# Fitting a nanobody to a charged helix and its neighboring loops

Covering a charged surface is costly, because each buried charge gives up water and needs a new partner. The target here, a DNA-binding protein from Sinorhizobium, posed this problem at a site where acidic, basic and nonpolar side chains lay close together.

Target sequence: MMKLTDVRNRKSTTEVAALVNERMAHFNQQGLYGAEVYDALSTDTELPMQLETADIEGISGDTPVALKFRRHRGQPPPFLKLSGKRVVYPRFEYFQWLKDRYVSRTSKKAAEDYTRTAAE

Starting nanobody: QVQLQESGGGLVQAGGSLRLSCAASGTILVEDTYGWYRQAPGKQREWVAGITSSGNTYYADFVKGRFTISRDNAKNTVFLQMNSLKPEDTAVYYCNRRIPRRGGEMAPWGKGTQVTVSS

Predicted starting complex, target first:
């Protein structure tokens, strides 16, 4: 299990992961939160249409080893095999998968922070 | 194919400033995202800053607050304003562009521009 300090001491965020974080902040400023942000990211034309495993680690913390395990078990998210050993994750399906994993009832305070009108 | 030409590097004292320019020509797409990258001797090339087609900027953790990326779409030019320079910023600086709808496909790398920061 990854400790809080380990998450904050991860290697430098990739260019694409940094872009995703900036786009999340952009959508938050427009009043979108929680699952609605993942929905917006899935169709955000400023993001690459495909994500690499290093990008995903910087976005959601899913390590390359964990993603490899999921692929071998036939588990989502969907991926595309390219030539050689390279795999990529289509943007739309990846963020829809994150949207489906989103749990809104983490605490009363967190739930209150997410009760904006963006979902309606 | 897009062609990218970096300029504006040079020798500067620590704490000083430089402004890098990246002129893009050839096949230029409206959705292109541009970035600055750097490579110090014996190290891998690393991302520094990016700017989307809509003007959103984003930065690597190590340069936030000191560098500012900008673009002039009329001139197809991207800039990196580098302030409070440190000796560890010494590197060859490159620009490149990504095409989001092509999985972030990049152009061939140019020659770059040398930035040397003396203590």

All structures and binding outcomes below were predicted by computation, and none was measured. Numbering runs sequentially along each chain, without an antibody scheme. Each mutant carried swaps in the incumbent, the best binder up to that point, whose three variable loops are CDR1, CDR2 and CDR3.

## The binder loops facing target Glu46 and the helix

Swapping threonine 52 to aspartate in CDR2 was predicted to be damaging. Thr52 had rested against target Glu46 and hydrogen-bonded to it, whereas the mutant could not be placed reliably. Replacing a hydroxyl donor with a carboxylate probably set up repulsion between the acids.

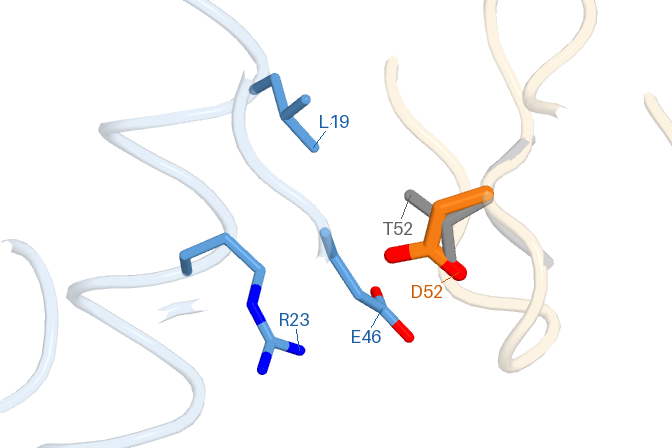
Threonine 52 to aspartate, overlaid on the earlier pose, with the old side chain gray, the new one orange, and target Leu19, Arg23 and Glu46 blue. Only one of the repeated predictions is pictured each time, with dashes for its possible hydrogen bonds; the text counts only contacts that most of the models share.

Threonine 57 to alanine, also in CDR2, was predicted to be neutral and was not kept. Either residue only grazed target Glu22, so the threonine side chain seemed to contribute little. Binder Thr52 lost its hydrogen bond to target Glu46 without evident cost.

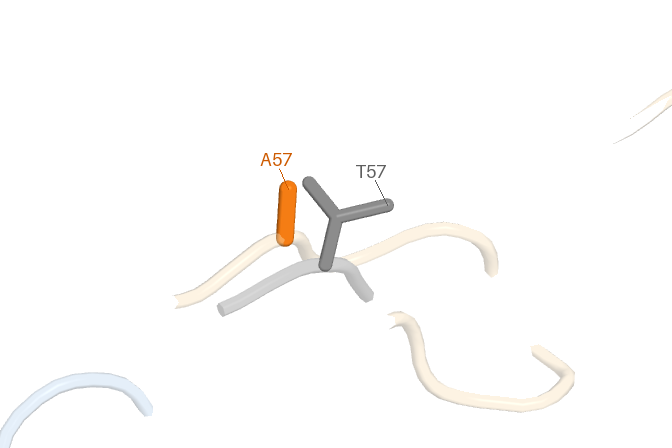
Threonine 57 to alanine, with no target residue near enough to draw.

A mutant combining tyrosine 58 to aspartate in CDR2 with proline 100 to leucine, arginine 101 to serine and glycine 103 to serine in CDR3 gave a predicted loss. Tyr58 had covered target Glu15, Ala18 and Leu19, and Pro100 had shared a backbone hydrogen bond with target Met49, while the other positions were peripheral. No dependable pose emerged. Trading a ring for an acid beside glutamates was a plausible cause, though not an isolated one.

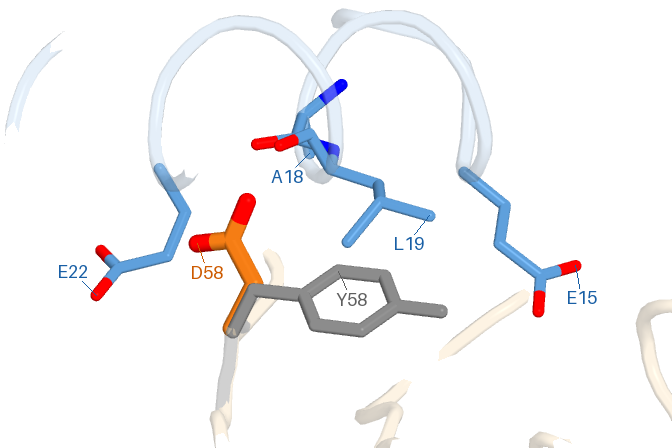
Tyrosine 58 to aspartate, overlaid on the earlier pose beside target Glu15, Ala18, Leu19 and Glu22.

The calculation disfavored threonine 33 to tyrosine in CDR1. Thr33 had made no lasting contact, and the mutant's placement was uncertain. The much larger ring may have crowded the interface.

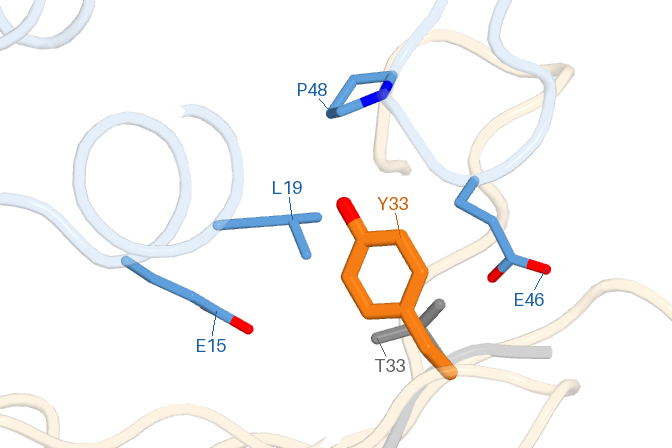
Threonine 33 to tyrosine near target Glu15, Leu19, Glu46 and Pro48.

Tyrosine 34 to valine in CDR1, paired with methionine 106 to aspartate in CDR3, brought a predicted gain and became the incumbent. Neither position touched the target steadily before or after, suggesting an indirect effect. The binder shifted, its Ser53 gaining a hydrogen bond to target Glu46 and its Asn56 another to target Arg23. Meanwhile binder Thr52 loosened from target Glu46, and binder Tyr58 from target Glu15.

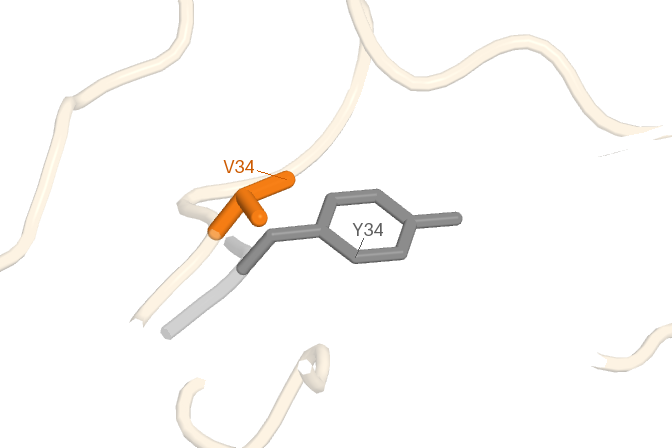
Tyrosine 34 to valine, with no target residue within drawing range.

Serine 54 to threonine in CDR2 was predicted to be tolerated, leaving the incumbent in place. Both small hydroxyl residues merely brushed target Arg23 and Glu46. In a shifted pose, binder Thr33 and the Ser53 backbone hydrogen-bonded to Glu46 while binder Asn56 lost its bond to Arg23, perhaps an even trade.

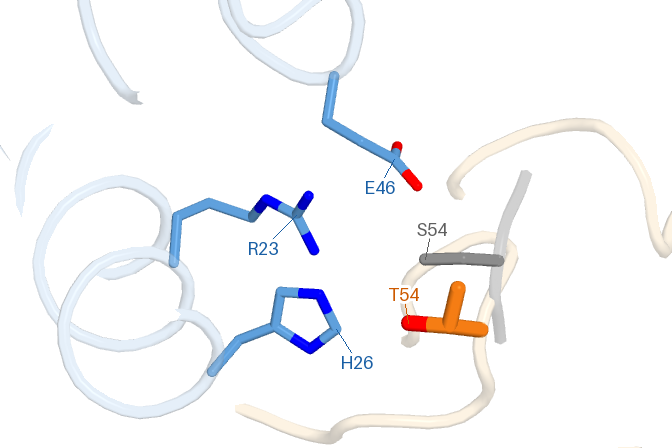
Serine 54 to threonine beside target Arg23, His26 and Glu46.

Together, threonine 52 to arginine, serine 53 to leucine, serine 54 to glutamate and isoleucine 99 to leucine produced a large predicted loss. Ser53 had hydrogen-bonded to target Glu46, and Ile99 in CDR3 had nestled against target Glu15, Leu19 and Pro48. The mutant had no trustworthy pose. Removing a donor and adding an acid near Glu46 may have hurt, as may reshaping residue 99.

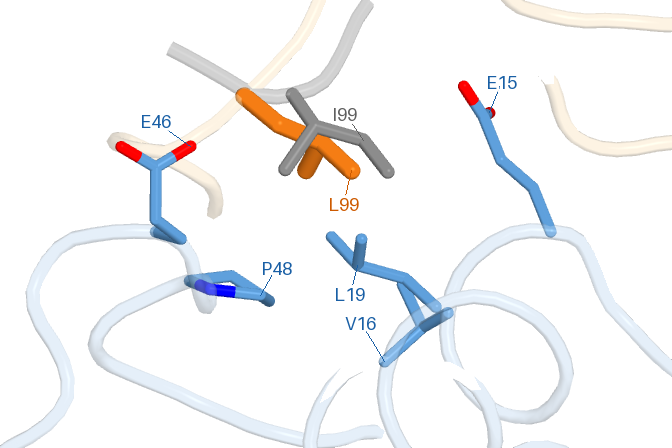
Isoleucine 99 to leucine among target Glu15, Val16, Leu19, Glu46 and Pro48.

## CDR2 along the target helix

With threonine 33 to valine, asparagine 56 to phenylalanine and tyrosine 58 to lysine, the nanobody was expected to be a much weaker binder. Thr33 had only skimmed target Glu46, but Asn56 had engaged target Glu22 and Arg23, and Tyr58 had lain across target Ala18, Leu19 and Glu22. The mutant could not be positioned with confidence. Phenylalanine lacks the amide's hydrogen bonding and lysine lacks a flat ring, so either could have contributed.

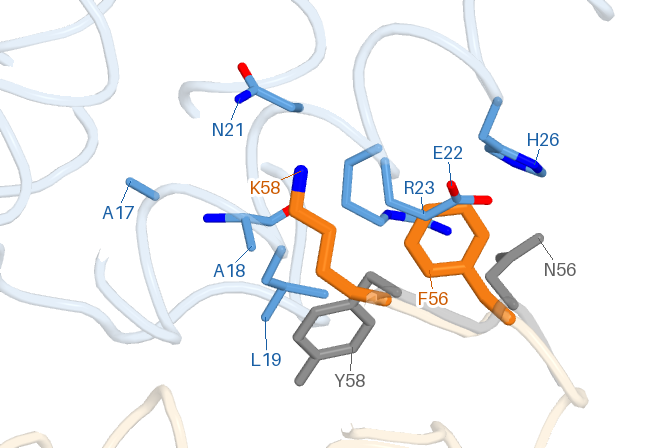
Tyrosine 58 to lysine and asparagine 56 to phenylalanine, overlaid on the earlier pose near target Ala18, Leu19, Glu22 and Arg23.

Serine 54 to threonine, tyrosine 58 to phenylalanine, glycine 103 to arginine and glycine 104 to glutamate were jointly predicted to be beneficial, and all were carried forward. Phe58 kept a ring on target Ala18 and Leu19, the other new residues made no steady contact, and binder Asn56 lost its bond to target Arg23. A less polar ring might suit that nonpolar patch, but the contacts did not clearly explain the gain.

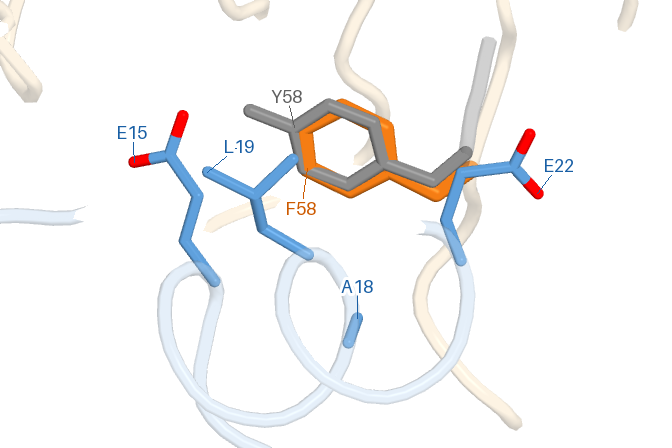
Tyrosine 58 to phenylalanine beside target Glu15, Ala18, Leu19 and Glu22.

Asparagine 56 to arginine with isoleucine 99 to tyrosine was strongly disfavored by the calculation. Asn56 had leaned on target Glu22, and Ile99 had fitted among target Glu15, Val16, Leu19 and Pro48. No convincing pose remained, possibly because the bulkier replacements lacked room.

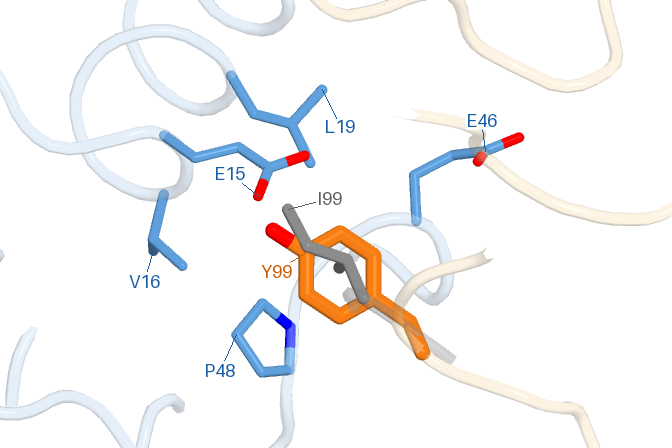
Isoleucine 99 to tyrosine, overlaid on the earlier pose among target Glu15, Val16, Leu19, Glu46 and Pro48.

Threonine 57 to proline was predicted to be advantageous and joined the incumbent. Proline, like threonine, scarcely reached target Glu22, and binder Ile99 lost contact with target Val16, so contacts offered no explanation. Since alanine had been neutral here, proline's restriction of the backbone may have mattered.

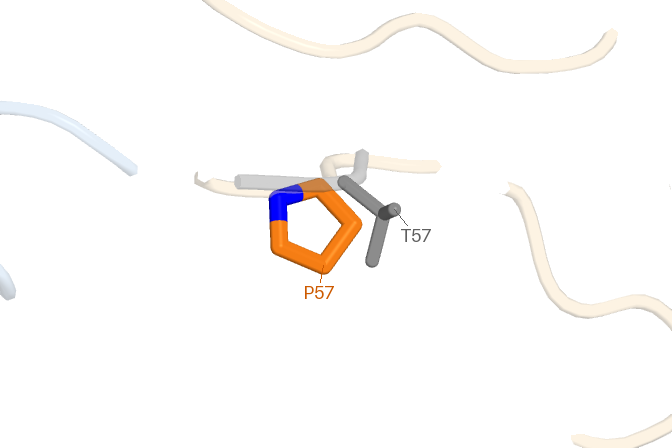
Threonine 57 to proline, with no target residue close enough to show.

Changing serine 53 to asparagine led to a predicted loss. The serine's hydrogen bond to target Glu46 dwindled to a glancing contact. Binder Phe58 also slipped off target Glu22, although binder Ile99 regained target Val16. Asparagine can donate hydrogen bonds too, so the difficulty was probably its length and geometry.

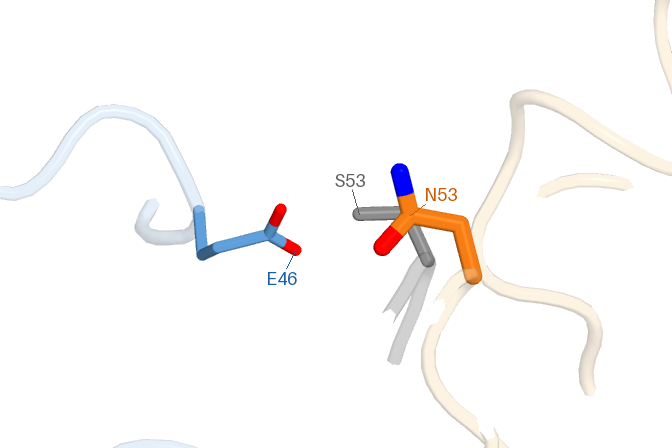
Serine 53 to asparagine beside target Glu46.

The combination of serine 53 to alanine, phenylalanine 58 to tyrosine, proline 100 to leucine and arginine 103 to serine was predicted to be highly deleterious. Ala53 gave up the hydrogen bond to target Glu46, whereas Tyr58 kept the ring's helix contacts and added target Glu15. Leu100 touched the target only lightly, and Ser103 lost a faint contact with target Gln50. The missing serine hydroxyl was the likeliest cause, though the swaps were not separated.

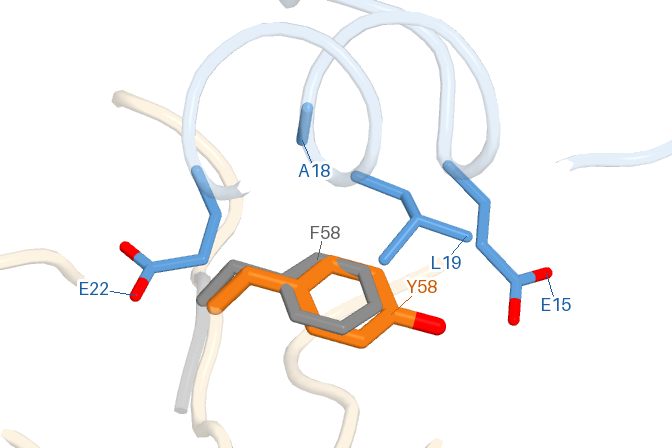
Phenylalanine 58 to tyrosine against target Glu15, Ala18, Leu19 and Glu22.

## Around target Leu19 and Pro48

The calculation favored isoleucine 28 to threonine, threonine 33 to leucine and proline 100 to leucine together, making this mutant the incumbent. Position 28 in CDR1 still had no stable contact, but Leu33 now packed against target Leu19 and Leu100 against target Pro48, replacing marginal contacts. As the pose moved, binder Thr52 settled on target Glu46, the binder's Ser53 backbone bonded to that acid, and binder Ile99 left Leu19. Nonpolar burial plausibly helped, although Leu100 had also appeared in disfavored mutants and no single swap could take the credit.

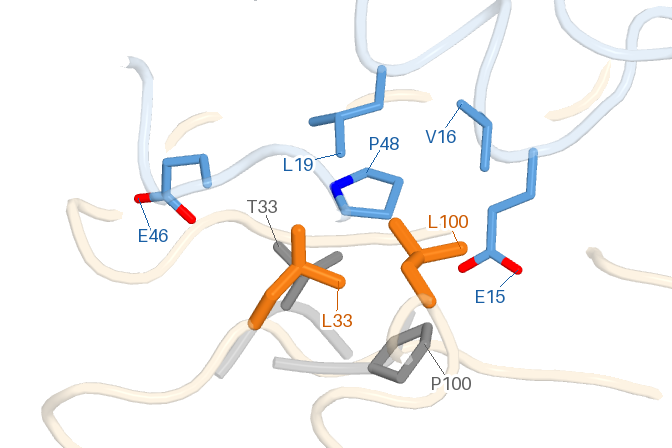
Proline 100 to leucine and threonine 33 to leucine among target Glu15, Val16, Leu19, Glu46 and Pro48.

Leucine 33 to tyrosine, serine 53 to proline and arginine 103 to serine gave a large predicted loss. In a shifted pose, Tyr33 kept target Leu19, reached target Pro48 and bonded to the target backbone at Glu46 and Leu47, while Ser103 removed a positive charge near target Arg86. However, Pro53, lacking both hydroxyl and backbone NH, lost the serine's bonds to Glu46. New bonds to that acid from binder Thr52 and Thr54 apparently did not compensate, and binder Asn56 also lost its bond to target Glu22.

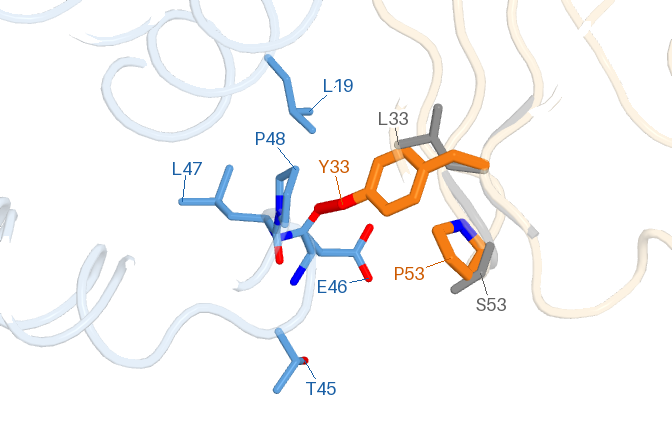
Leucine 33 to tyrosine and serine 53 to proline, with the old binder overlaid on the new pose, near target Leu19, Glu46, Leu47 and Pro48.

Asparagine 56 to tyrosine plus arginine 102 to glutamine was predicted to be severely damaging. Tyr56 spread over target Leu19, Glu22 and Arg23 but forfeited the hydrogen bond to Glu22, while position 102 in CDR3 remained unengaged. The ring may have pushed the binder out of register, since its Leu33, Trp47 and Thr52 lost packing with target Leu19, Thr14 and Glu46, respectively.

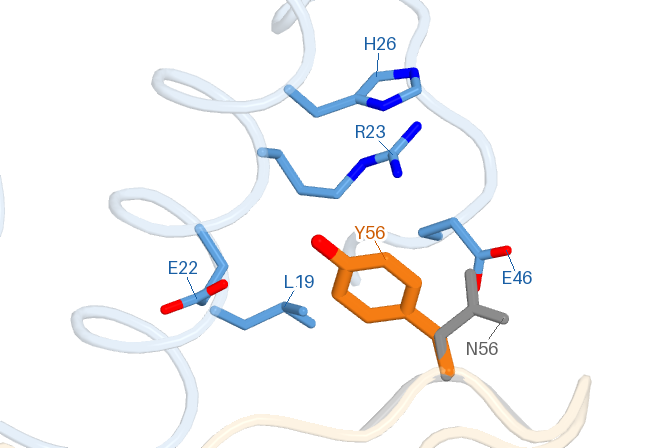
Asparagine 56 to tyrosine, with the old binder overlaid on the new pose, near target Leu19, Glu22, Arg23, His26 and Glu46.

A mutant carrying leucine 33 to tryptophan and serine 53 to arginine was expected to be a far weaker binder. Trp33 contacted target Glu15 as well as Leu19, and Arg53 replaced the serine's bonds with a salt bridge to target Glu46 and a hydrogen bond to target Thr45. Yet binder Asn56 came away from target Glu22. Accommodating the large side chains may have cost more than their contacts returned.

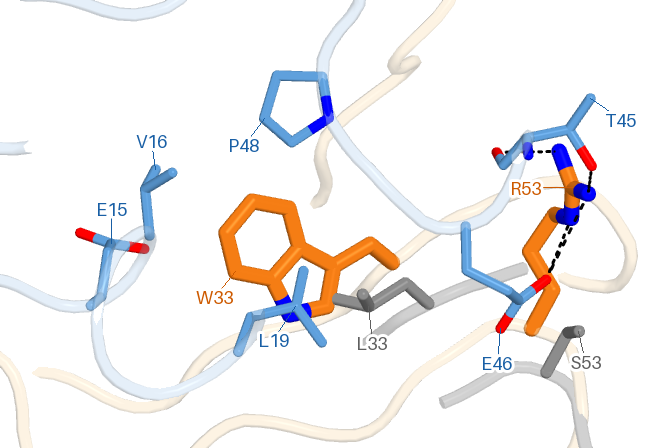
Leucine 33 to tryptophan and serine 53 to arginine near target Glu15, Leu19, Thr45 and Glu46.

Phenylalanine 58 to methionine alone was predicted to be strongly deleterious. Methionine still met target Ala18, Leu19 and Glu22, but the pose shifted and binder Thr52 and Ser53 lost their hold on target Glu46. The rigid ring probably positioned CDR2 in a way that a flexible chain could not.

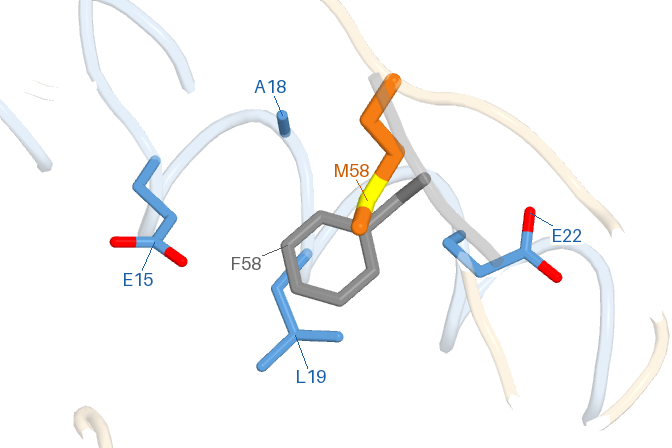
Phenylalanine 58 to methionine beside target Glu15, Ala18, Leu19 and Glu22.

## The interface as a whole

The best design carried Thr28, Leu33, Val34, Thr54, Pro57, Phe58, Leu100, Arg103, Glu104 and Asp106. It showed a large predicted gain over the start, with a confidently modelled interface.

Final sequence: QVQLQESGGGLVQAGGSLRLSCAASGTTLVEDLVGWYRQAPGKQREWVAGITSTGNPFYADFVKGRFTISRDNAKNTVFLQMNSLKPEDTAVYYCNRRILRRREEDAPWGKGTQVTVSS

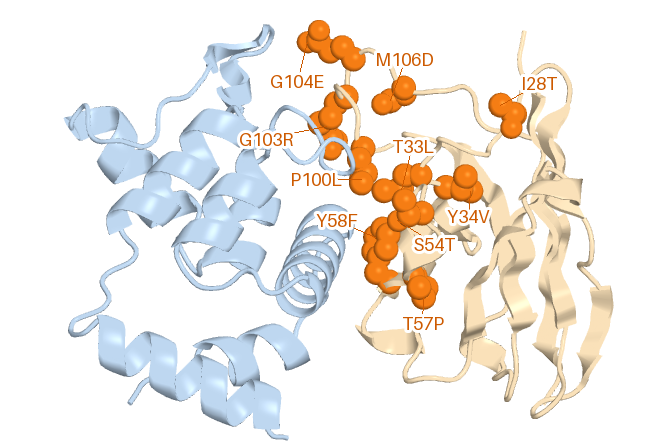
The final complex, with the target pale blue, the binder pale orange and side chains that differ from the start as orange spheres.

The predictions favored a small hydrogen-bond donor, serine, at binder position 53, with Thr52 beside it against target Glu46. Along the target helix they favored an aromatic ring at binder position 58 over Ala18 and Leu19, and a compact amide at binder position 56 against Glu22, with proline between the two. Leucines at binder positions 33 and 100, favored as part of a group, covered target Leu19 and Pro48. In the binder framework, which was never varied, Tyr37 bonded to target Glu15, Trp47 lay over target Thr14, Glu15 and Ala18, and Asp61 bonded to target Thr13.

The calculation disfavored an acid at binder position 52, and every mutant that replaced its Ser53, Asn56 or Ile99, removed the ring at 58 or put an aromatic residue at 33, though many of those swaps came in combination. Overall, it preferred short polar groups at the target's glutamates and closely fitted nonpolar groups between them to extra bulk, even when that bulk made new contacts.